Mutations in a nanobody designed against AerA

The starting design is a 119-residue nanobody (VHH) that sits against helices and adjoining loops of AerA, from Streptomycetaceae, using all three CDRs and part of its framework. The structures described here are computed models, so every effect on binding is a prediction rather than a measurement.

AerA sequence: MDNEVRHSVTRIWEDVLRLDDLAAGDNFFELGGHSLSASQVISRIRDSLQVEVSLAAFFEYPTIAELAHFVARQRALAHADGPRREKGEG

Starting nanobody: QVQLQESGGGLVQAGGSLRLSCAASGSISDFNFMGWYRQAPGKEREFVAAIDFLGNTYYRDSVKGRFTISRDNAKNTVYLQMNSLKPEDTAVYYCAALRGEGIRGKLYWGQGTQVTVSS

Modelled complex:
């Protein structure tokens, strides 16, 4: 679970930042990332992993490992609650 | 070689206000963002607020509506106005700044200023 997400986040960062061989401890902003490139990463995470990530999350979790862990946790919470629960829960 | 100097911390009662300042030793227009993090004893550092080079602001959910980040480029200073303070806001507050250096970036940190909110 975390390995799949970490792999996806790493590839997204490499593509957006136009770098390769990124390590789990690399910091997005120190690699040359900024709020605009973070927006591109957010869009790709939404499209490929179905998780909405705010820009605030990048300031909190700026490394690959930290962000991937956050994304994995959000996916796990979404699976535990199930989709469309608000309509059927009284 | 950027130096960040925080000021404005102190002791305040719950419901009170404080304004933190972070003065930079260089032009803050060169930073991709400046912002504030905080760390309470025994807890992990957490993000509080940031302002980017476009002027967009970002806040931790628990401080939205109570805290306001702003900057004054002429004074090379970023401010954090903290209103409606709660005991859980007690922490050392650190200024942070990201400066682009070629194709990379460098994060600079201040020394921190203590904010204590008594109930």
């Amino acid at each position: 679970m975390d390995n799949e997400v970490r792999h996806s986040v790493t590839r997204i960062w490499e593509d957006v930042l136009r770098l390769d061989d990124l390590a789990a401890g690399d910091n997005f902003f120190e690699l040359g990332g900024h709020s605009l490139s973070a927006s591109q990463v957010i869009s790709r995470i939404r499209d490929s992993l179905q998780v909405e990530v705010s820009l605030a999350a990048f300031f909190e979790y700026p490394t690959i490992a930290e962000l991937a862990h956050f994304v994995a946790r959000q996916r796990a919470l979404a699976h535990a609650d199930g989709p469309r629960r608000e309509k059927g829960e009284g | 070689q950027v130096q960040l100097q925080e000021s404005g911390g102190g002791l305040v009662q719950a419901g009170g206000s404080l304004r933190l300042s972070c003065a930079a030793s260089g032009s803050i227009s060169d930073f991709n963002f400046m912002g504030w993090y905080r760390q309470a004893p025994g807890k992990e550092r957490e993000f509080v607020a940031a302002i980017d080079f476009l002027g967009n602001t970002y806040y931790r959910d628990s401080v939205k509506g109570r805290f306001t980040i702003s900057r004054d480029n002429a004074k090379n200073t970023v401010y954090l106005q903290m209103n409606s303070l709660k005991p859980e806001d007690t922490a050392v507050y650190y200024c942070a700044a990201l400066r682009g250096e070629g194709i990379r970036g460098k994060l600079y940190w201040g020394q921190g200023t203590q904010v204590t909110v008594s109930s």

Residues are numbered sequentially along each chain, without an antibody numbering scheme. The binder's Phe33, Tyr37, Phe47, Ala50 and Tyr58 gather around AerA Phe59, while its Phe33 and Leu98 rest against AerA Phe29. In CDR2, Asp52 hydrogen-bonds to AerA Ser35, and Phe53 and Leu54 cover AerA Leu36. Framework Arg60 forms a salt bridge with AerA Glu60, and Asn32 of CDR1 lies against AerA His34. In CDR3, Arg104 meets AerA Leu31, and Gly105 shares a backbone hydrogen bond with AerA Glu30.

Each mutant is made from, and compared with, the best design so far, called the parent.

Mutant 1. With L98M and G105N, both in CDR3, predicted affinity falls. Methionine keeps the contact that leucine has with AerA Phe29. Asn105 gives up glycine's backbone bond to AerA Glu30, instead bonding to the target backbone at Phe29 and Gly33 and leaning on Gly32. These new contacts may not repay the lost backbone pairing, although the effects of the two mutations cannot be separated. The starting design remains the parent.

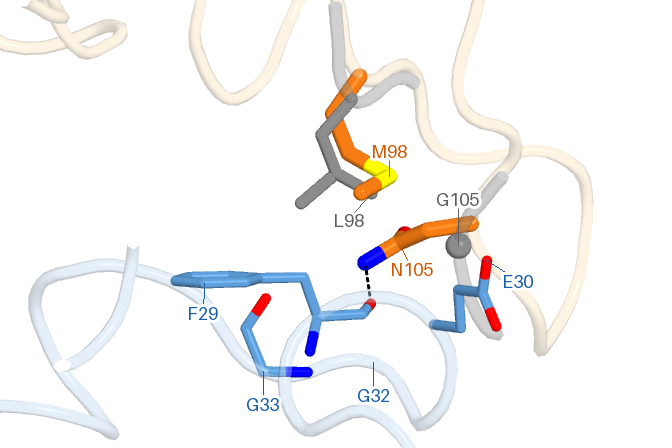
G105N and L98M beside AerA Phe29, Glu30, Gly32 and Gly33, with old side chains in gray, new ones in orange and target residues in blue. These views use one predicted model apiece and draw its polar contacts as dashes; the text counts only contacts that most of the models share.

Mutant 2. The CDR3 pair R104Y and G105R makes the modelled interface deteriorate. Arg104 lies against AerA Leu31, whereas tyrosine finds no lasting partner. Arg105 hydrogen-bonds to the target backbone at Phe29, Gly32 and Gly33 and rests on Glu30 and Gly32, but glycine's backbone bond to AerA Glu30 is gone. Added hydrogen bonds need not help, since polar groups must shed water to form them. Neither mutation is kept.

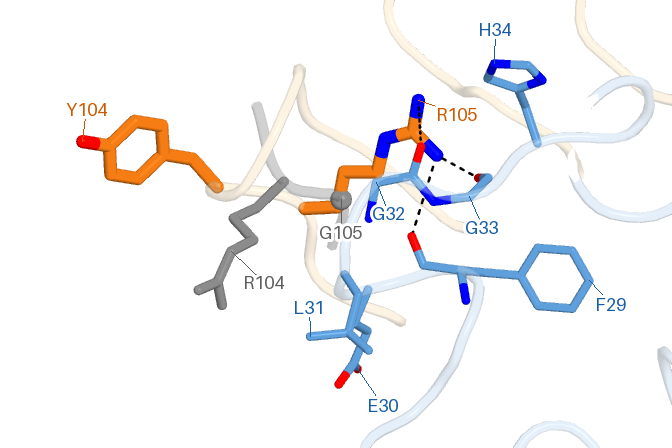
G105R and R104Y with the AerA segment from Phe29 to His34.

Mutant 3. D52R and Y59W go into CDR2, and predicted affinity falls sharply. In the parent, Asp52 sits against AerA Ser35 and hydrogen-bonds to it, while the binder's Tyr59 only grazes AerA Ala56. The mutant cannot be placed reliably on the target, so its contacts are unknown. A long cation may be a poor substitute for a short hydrogen-bond acceptor, but the bulky tryptophan could also contribute. The parent stands.

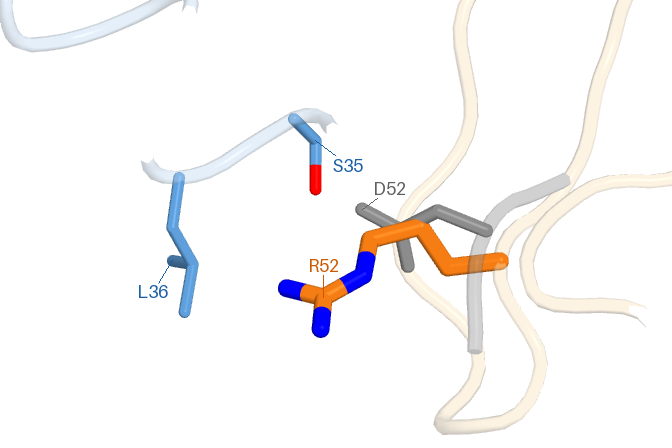
D52R near AerA Ser35 and Leu36, with the mutant laid onto the parent's pose.

Mutant 4. Combining L98S and R104M in CDR3 leaves predicted affinity about level. The small serine hardly reaches AerA Phe29, and Met104 does not hold arginine's contact with AerA Leu31. The bond from binder Gly105 to AerA Glu30 also disappears, while binder Phe53 picks up AerA His34. That gain may offset the losses, or the lost contacts may be worth little. The parent is retained.

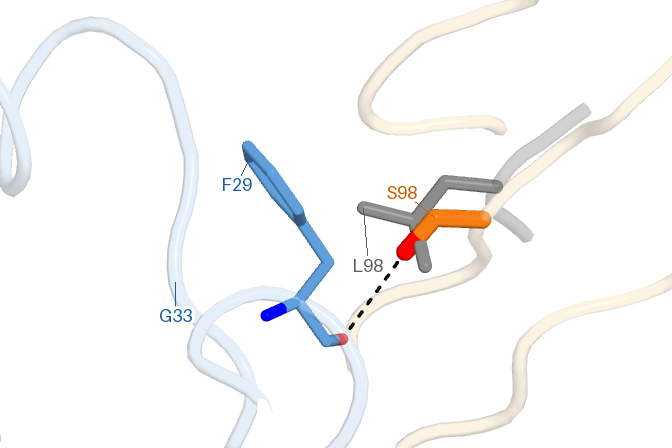
L98S next to AerA Phe29 and Gly33.

Mutant 5. The modelled interface deteriorates when CDR2 takes F53G and Y59A. Glycine removes the ring that covers AerA Leu36 and makes no stable contact of its own. Ala59, like the tyrosine it replaces, merely brushes AerA Ala56. Lost hydrophobic packing is the most visible explanation, though trimming two aromatic residues could also loosen CDR2. Both mutations are dropped.

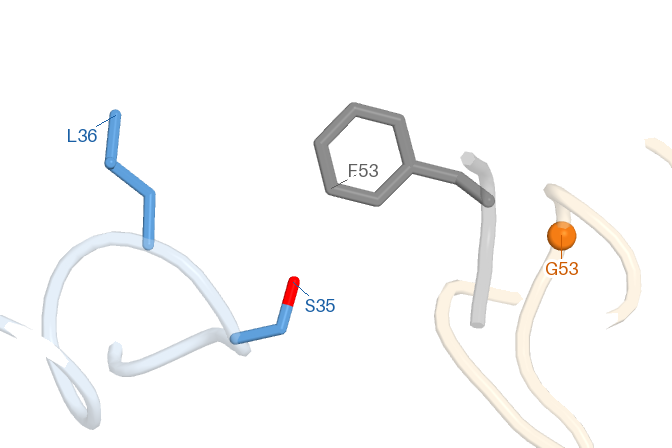
F53G beside AerA Ser35 and Leu36.

Mutant 6. F33W is made alone in CDR1, and predicted affinity rises. Tryptophan has the same partners as phenylalanine, AerA Phe29 and Phe59. Its larger indole ring probably covers these two aromatic side chains more fully, burying more nonpolar surface without needing a new partner. This mutant becomes the parent.

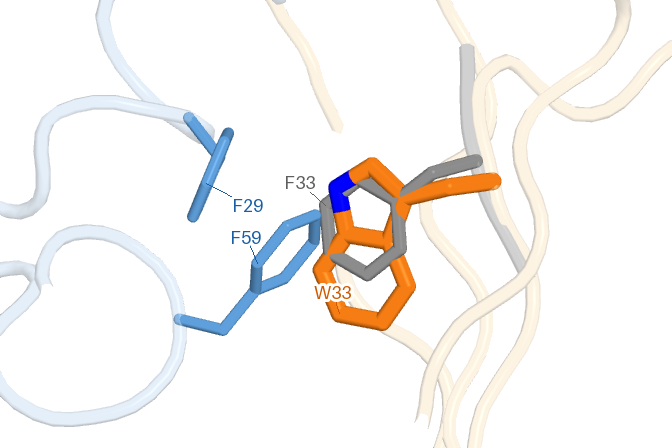
F33W with AerA Phe29 and Phe59.

Mutant 7. The single CDR3 mutation L98E brings a steep fall in predicted affinity. Glutamate still lies against AerA Phe29, as leucine does, so the contact alone does not explain the result. The likely cost is stripping water from a carboxylate beside a nonpolar ring. Uncharged serine is tolerated here in mutant 4, which points to charge more than to the loss of leucine. The parent keeps Leu98.

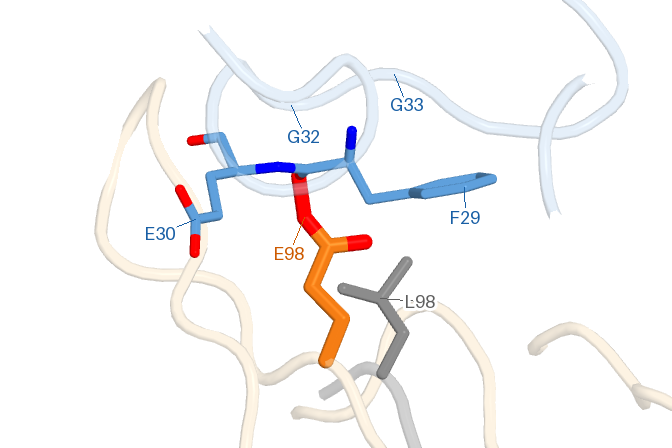
L98E among AerA Phe29, Glu30, Gly32 and Gly33.

Mutant 8. With Y58F in CDR2, the modelled interface is essentially unchanged. Either ring rests on AerA Leu55 and Phe59. Because the mutation removes only the hydroxyl, that group appears to add little, and the ring presumably supplies the useful contact. Tyr58 stays in the parent.

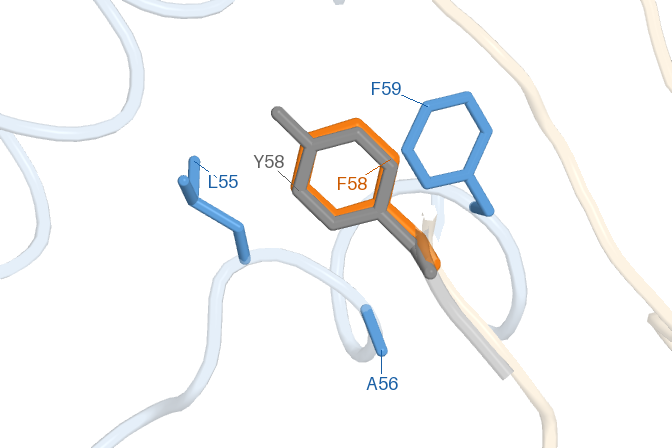
Y58F beside AerA Leu55, Ala56 and Phe59.

Mutant 9. N32Q is paired with the reversion W33F in CDR1, and predicted affinity falls. Asn32 has only a glancing contact with AerA His34 in this parent, and the longer glutamine does no more. Phe33 still meets AerA Phe29 and Phe59, but with a smaller ring. Given mutant 6, losing the tryptophan is the probable cause, and the parent is left as it is.

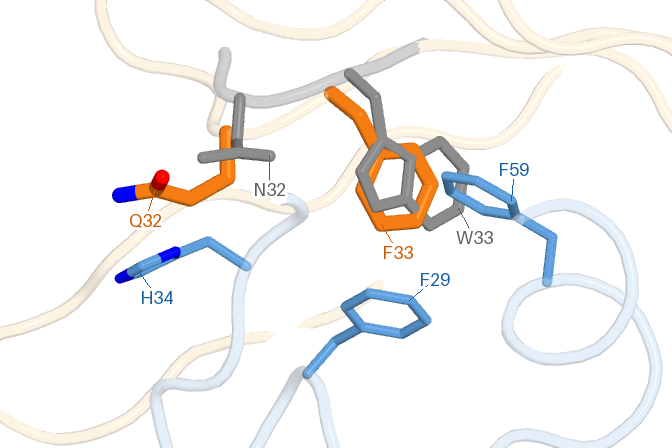
W33F and N32Q with AerA Phe29, His34 and Phe59.

Mutant 10. Under Y58F in CDR2 and L98R in CDR3, the modelled interface deteriorates badly. Phe58 preserves the packing against AerA Leu55 and Phe59. Arg98 trades leucine's nonpolar contact with AerA Phe29 for a hydrogen bond to that residue's backbone. Since Y58F alone is neutral in the same parent, arginine is the likely culprit, suggesting that this site suits positive charge no better than negative. The pair is discarded.

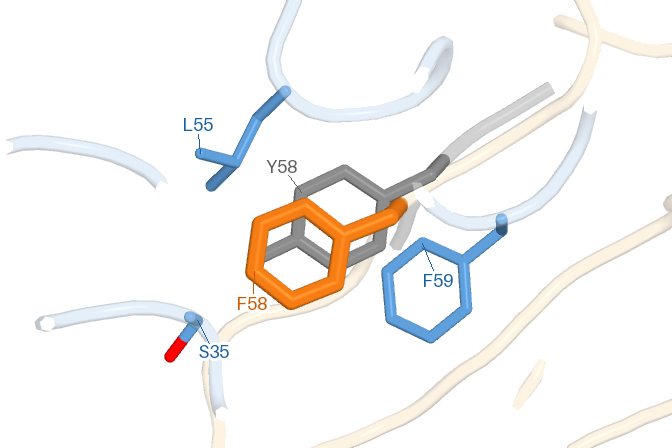
Y58F near AerA Ser35, Leu55 and Phe59.

Mutant 11. Predicted affinity falls a long way with L98Y in CDR3. Tyrosine keeps the contact with AerA Phe29 and adds hydrogen bonds to the target backbone at Phe29 and Gly33. The framework, however, loses ground: Tyr37 no longer lies against AerA Phe59, and Phe47 loses both its contact with AerA Ala56 and its backbone hydrogen bond to AerA Glu60. The large ring may tilt the nanobody off its seat. Leu98 is retained.

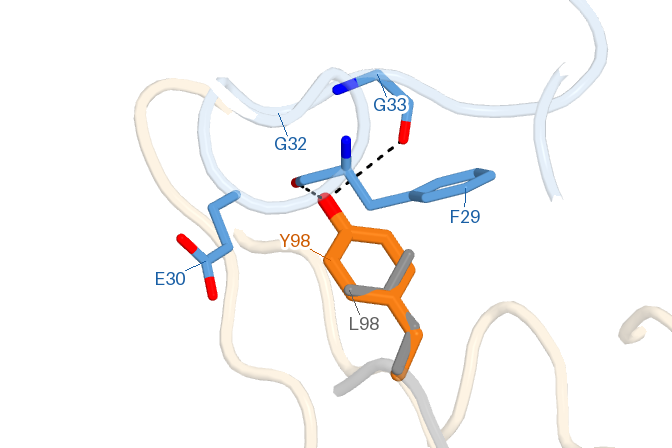
L98Y with AerA Phe29, Glu30, Gly32 and Gly33.

Mutant 12. G105D, alone in CDR3, causes the modelled interface to deteriorate. Aspartate loses the backbone bond to AerA Glu30 and only skims the target's Phe29, Glu30 and Gly32. Binder Phe47 also leaves AerA Ala56, and binder Arg104 leaves AerA Leu31. Repulsion from the target's glutamate may contribute, but the mutants with asparagine or arginine here also fare worse, so glycine's small size or backbone freedom may be what matters. The parent keeps it.

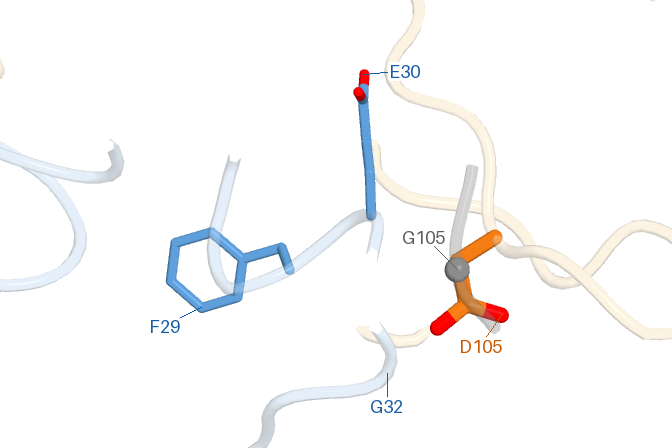
G105D beside AerA Phe29, Glu30 and Gly32.

Mutant 13. A50Y in CDR2 comes with L107R in CDR3, and predicted affinity falls heavily. In the parent, Ala50 lies against AerA Phe59 and Leu107 against AerA Glu30. No dependable binding arrangement emerges for the mutant. Tyrosine may crowd the space that alanine leaves for the target's ring, but either mutation could be responsible, and neither is carried forward.

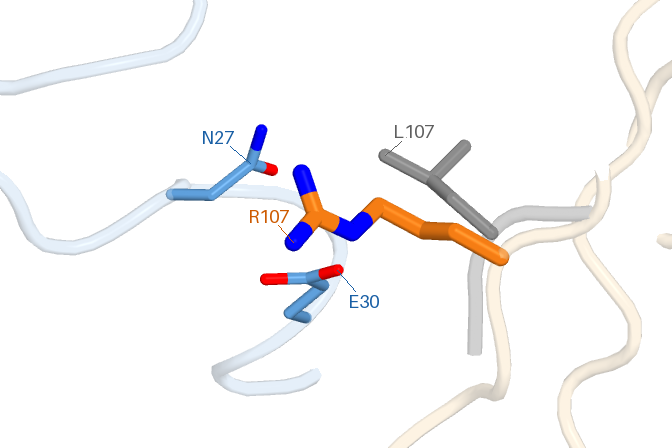
L107R near AerA Asn27 and Glu30, with the mutant superimposed on the parent's pose.

Mutant 14. With the CDR2 neighbours changed by Y58R and Y59Q, the modelled interface deteriorates severely. The parent's Tyr58 covers AerA Leu55 and Phe59, whereas its Tyr59 scarcely reaches AerA Ala56. The mutant's position on the target is too uncertain to assign contacts. Replacing a ring with a charged side chain at a hydrophobic patch is a plausible cause, though Y58R is not tested alone. The parent is unchanged.

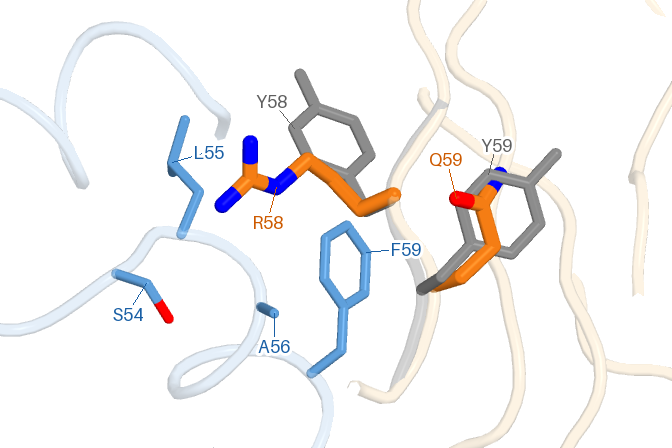
Y58R and Y59Q, overlaid on the parent's pose, with AerA Ser54, Leu55, Ala56 and Phe59.

Mutant 15. CDR3 takes G100R and L107I, and predicted affinity rises. Neither glycine nor arginine at position 100 holds a consistent contact with the target. Ile107 rests against AerA Glu30, as leucine does, and adds a backbone hydrogen bond to it. The β-branched isoleucine may steady the local backbone, although an indirect effect of Arg100 on loop shape or charge is also possible. Both mutations join F33W in the new parent.

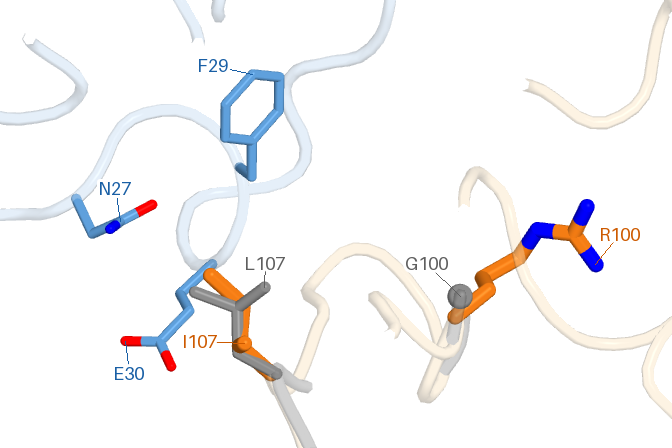
L107I and G100R with AerA Asn27, Phe29 and Glu30.

Mutant 16. When N32L in CDR1 is combined with I103R in CDR3, the modelled interface improves. Asn32 has no stable partner in this parent, whereas leucine settles against AerA His34. Arg103, like isoleucine, just brushes AerA Leu31 and Gly32, and it extends that light contact to AerA Leu17 and Arg18. Binder Asp52 and Phe53 recover their starting interactions with AerA Ser35 and Leu36, and binder Ile107 gains AerA Phe29 while losing its backbone bond to AerA Glu30. Nonpolar contact with the histidine ring and a small reseating could explain the gain, but neither mutation is isolated. Both pass into the parent.

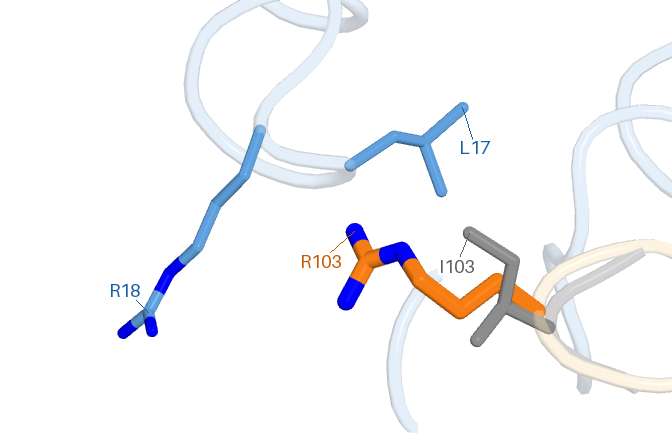
I103R beside AerA Leu17 and Arg18.

Mutant 17. W33F in CDR1 is made with Y58F in CDR2, and predicted affinity falls. Phe33 still meets AerA Phe29 and Phe59, and Phe58 still meets AerA Leu55 and Phe59. Nearby, binder Tyr37 loses its packing against AerA Phe59, and binder Ile107 leaves AerA Phe29. Since Y58F is neutral in mutant 8, the smaller ring at position 33 is the likelier cause, perhaps because tryptophan also supports the surrounding packing. The parent stands.

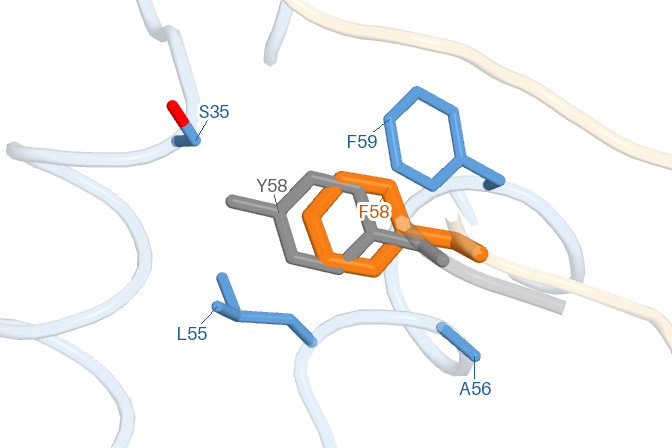
Y58F with AerA Ser35, Leu55, Ala56 and Phe59.

The best design overall is mutant 16, which carries N32L, F33W, G100R, I103R and L107I. Its predicted affinity is far above that of the starting design, and its interface is modelled with confidence.

Final nanobody: QVQLQESGGGLVQAGGSLRLSCAASGSISDFLWMGWYRQAPGKEREFVAAIDFLGNTYYRDSVKGRFTISRDNAKNTVYLQMNSLKPEDTAVYYCAALRREGRRGKIYWGQGTQVTVSS

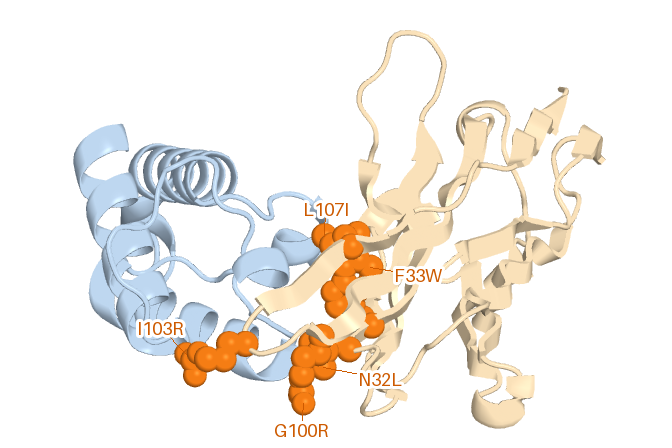
The whole final complex, with AerA in pale blue, the nanobody in pale orange and the side chains that differ from the start as orange spheres.

Against AerA, the predictions favor a close-fitting, largely aromatic surface around the target's Phe29 and Phe59. On the binder, this means tryptophan in preference to phenylalanine at position 33 and a ring at 58, where tyrosine and phenylalanine serve about equally. Framework Tyr37 and Phe47 and the small Ala50 complete that surface. Position 98 appears to need an uncharged side chain of modest size, with leucine retained and serine tolerated in a double mutant.

Around this core, the favored binder keeps Asp52 for its hydrogen bond to AerA Ser35, hydrophobic Phe53 and Leu54 over AerA Leu36, Arg60 paired with AerA Glu60, and Gly105 against the backbone of AerA Glu30. Aliphatic residues at binder positions 32 and 107 are also favored, although each arrives with a CDR3 arginine whose share of the gain is unknown.

The predictions argue against charge or a bulky ring at binder position 98 and against replacing Gly105, even when the new side chain adds hydrogen bonds. On the weaker evidence of double mutants, they also discourage bulk at 50, arginine at 52 or 58, and removal of the ring at 53.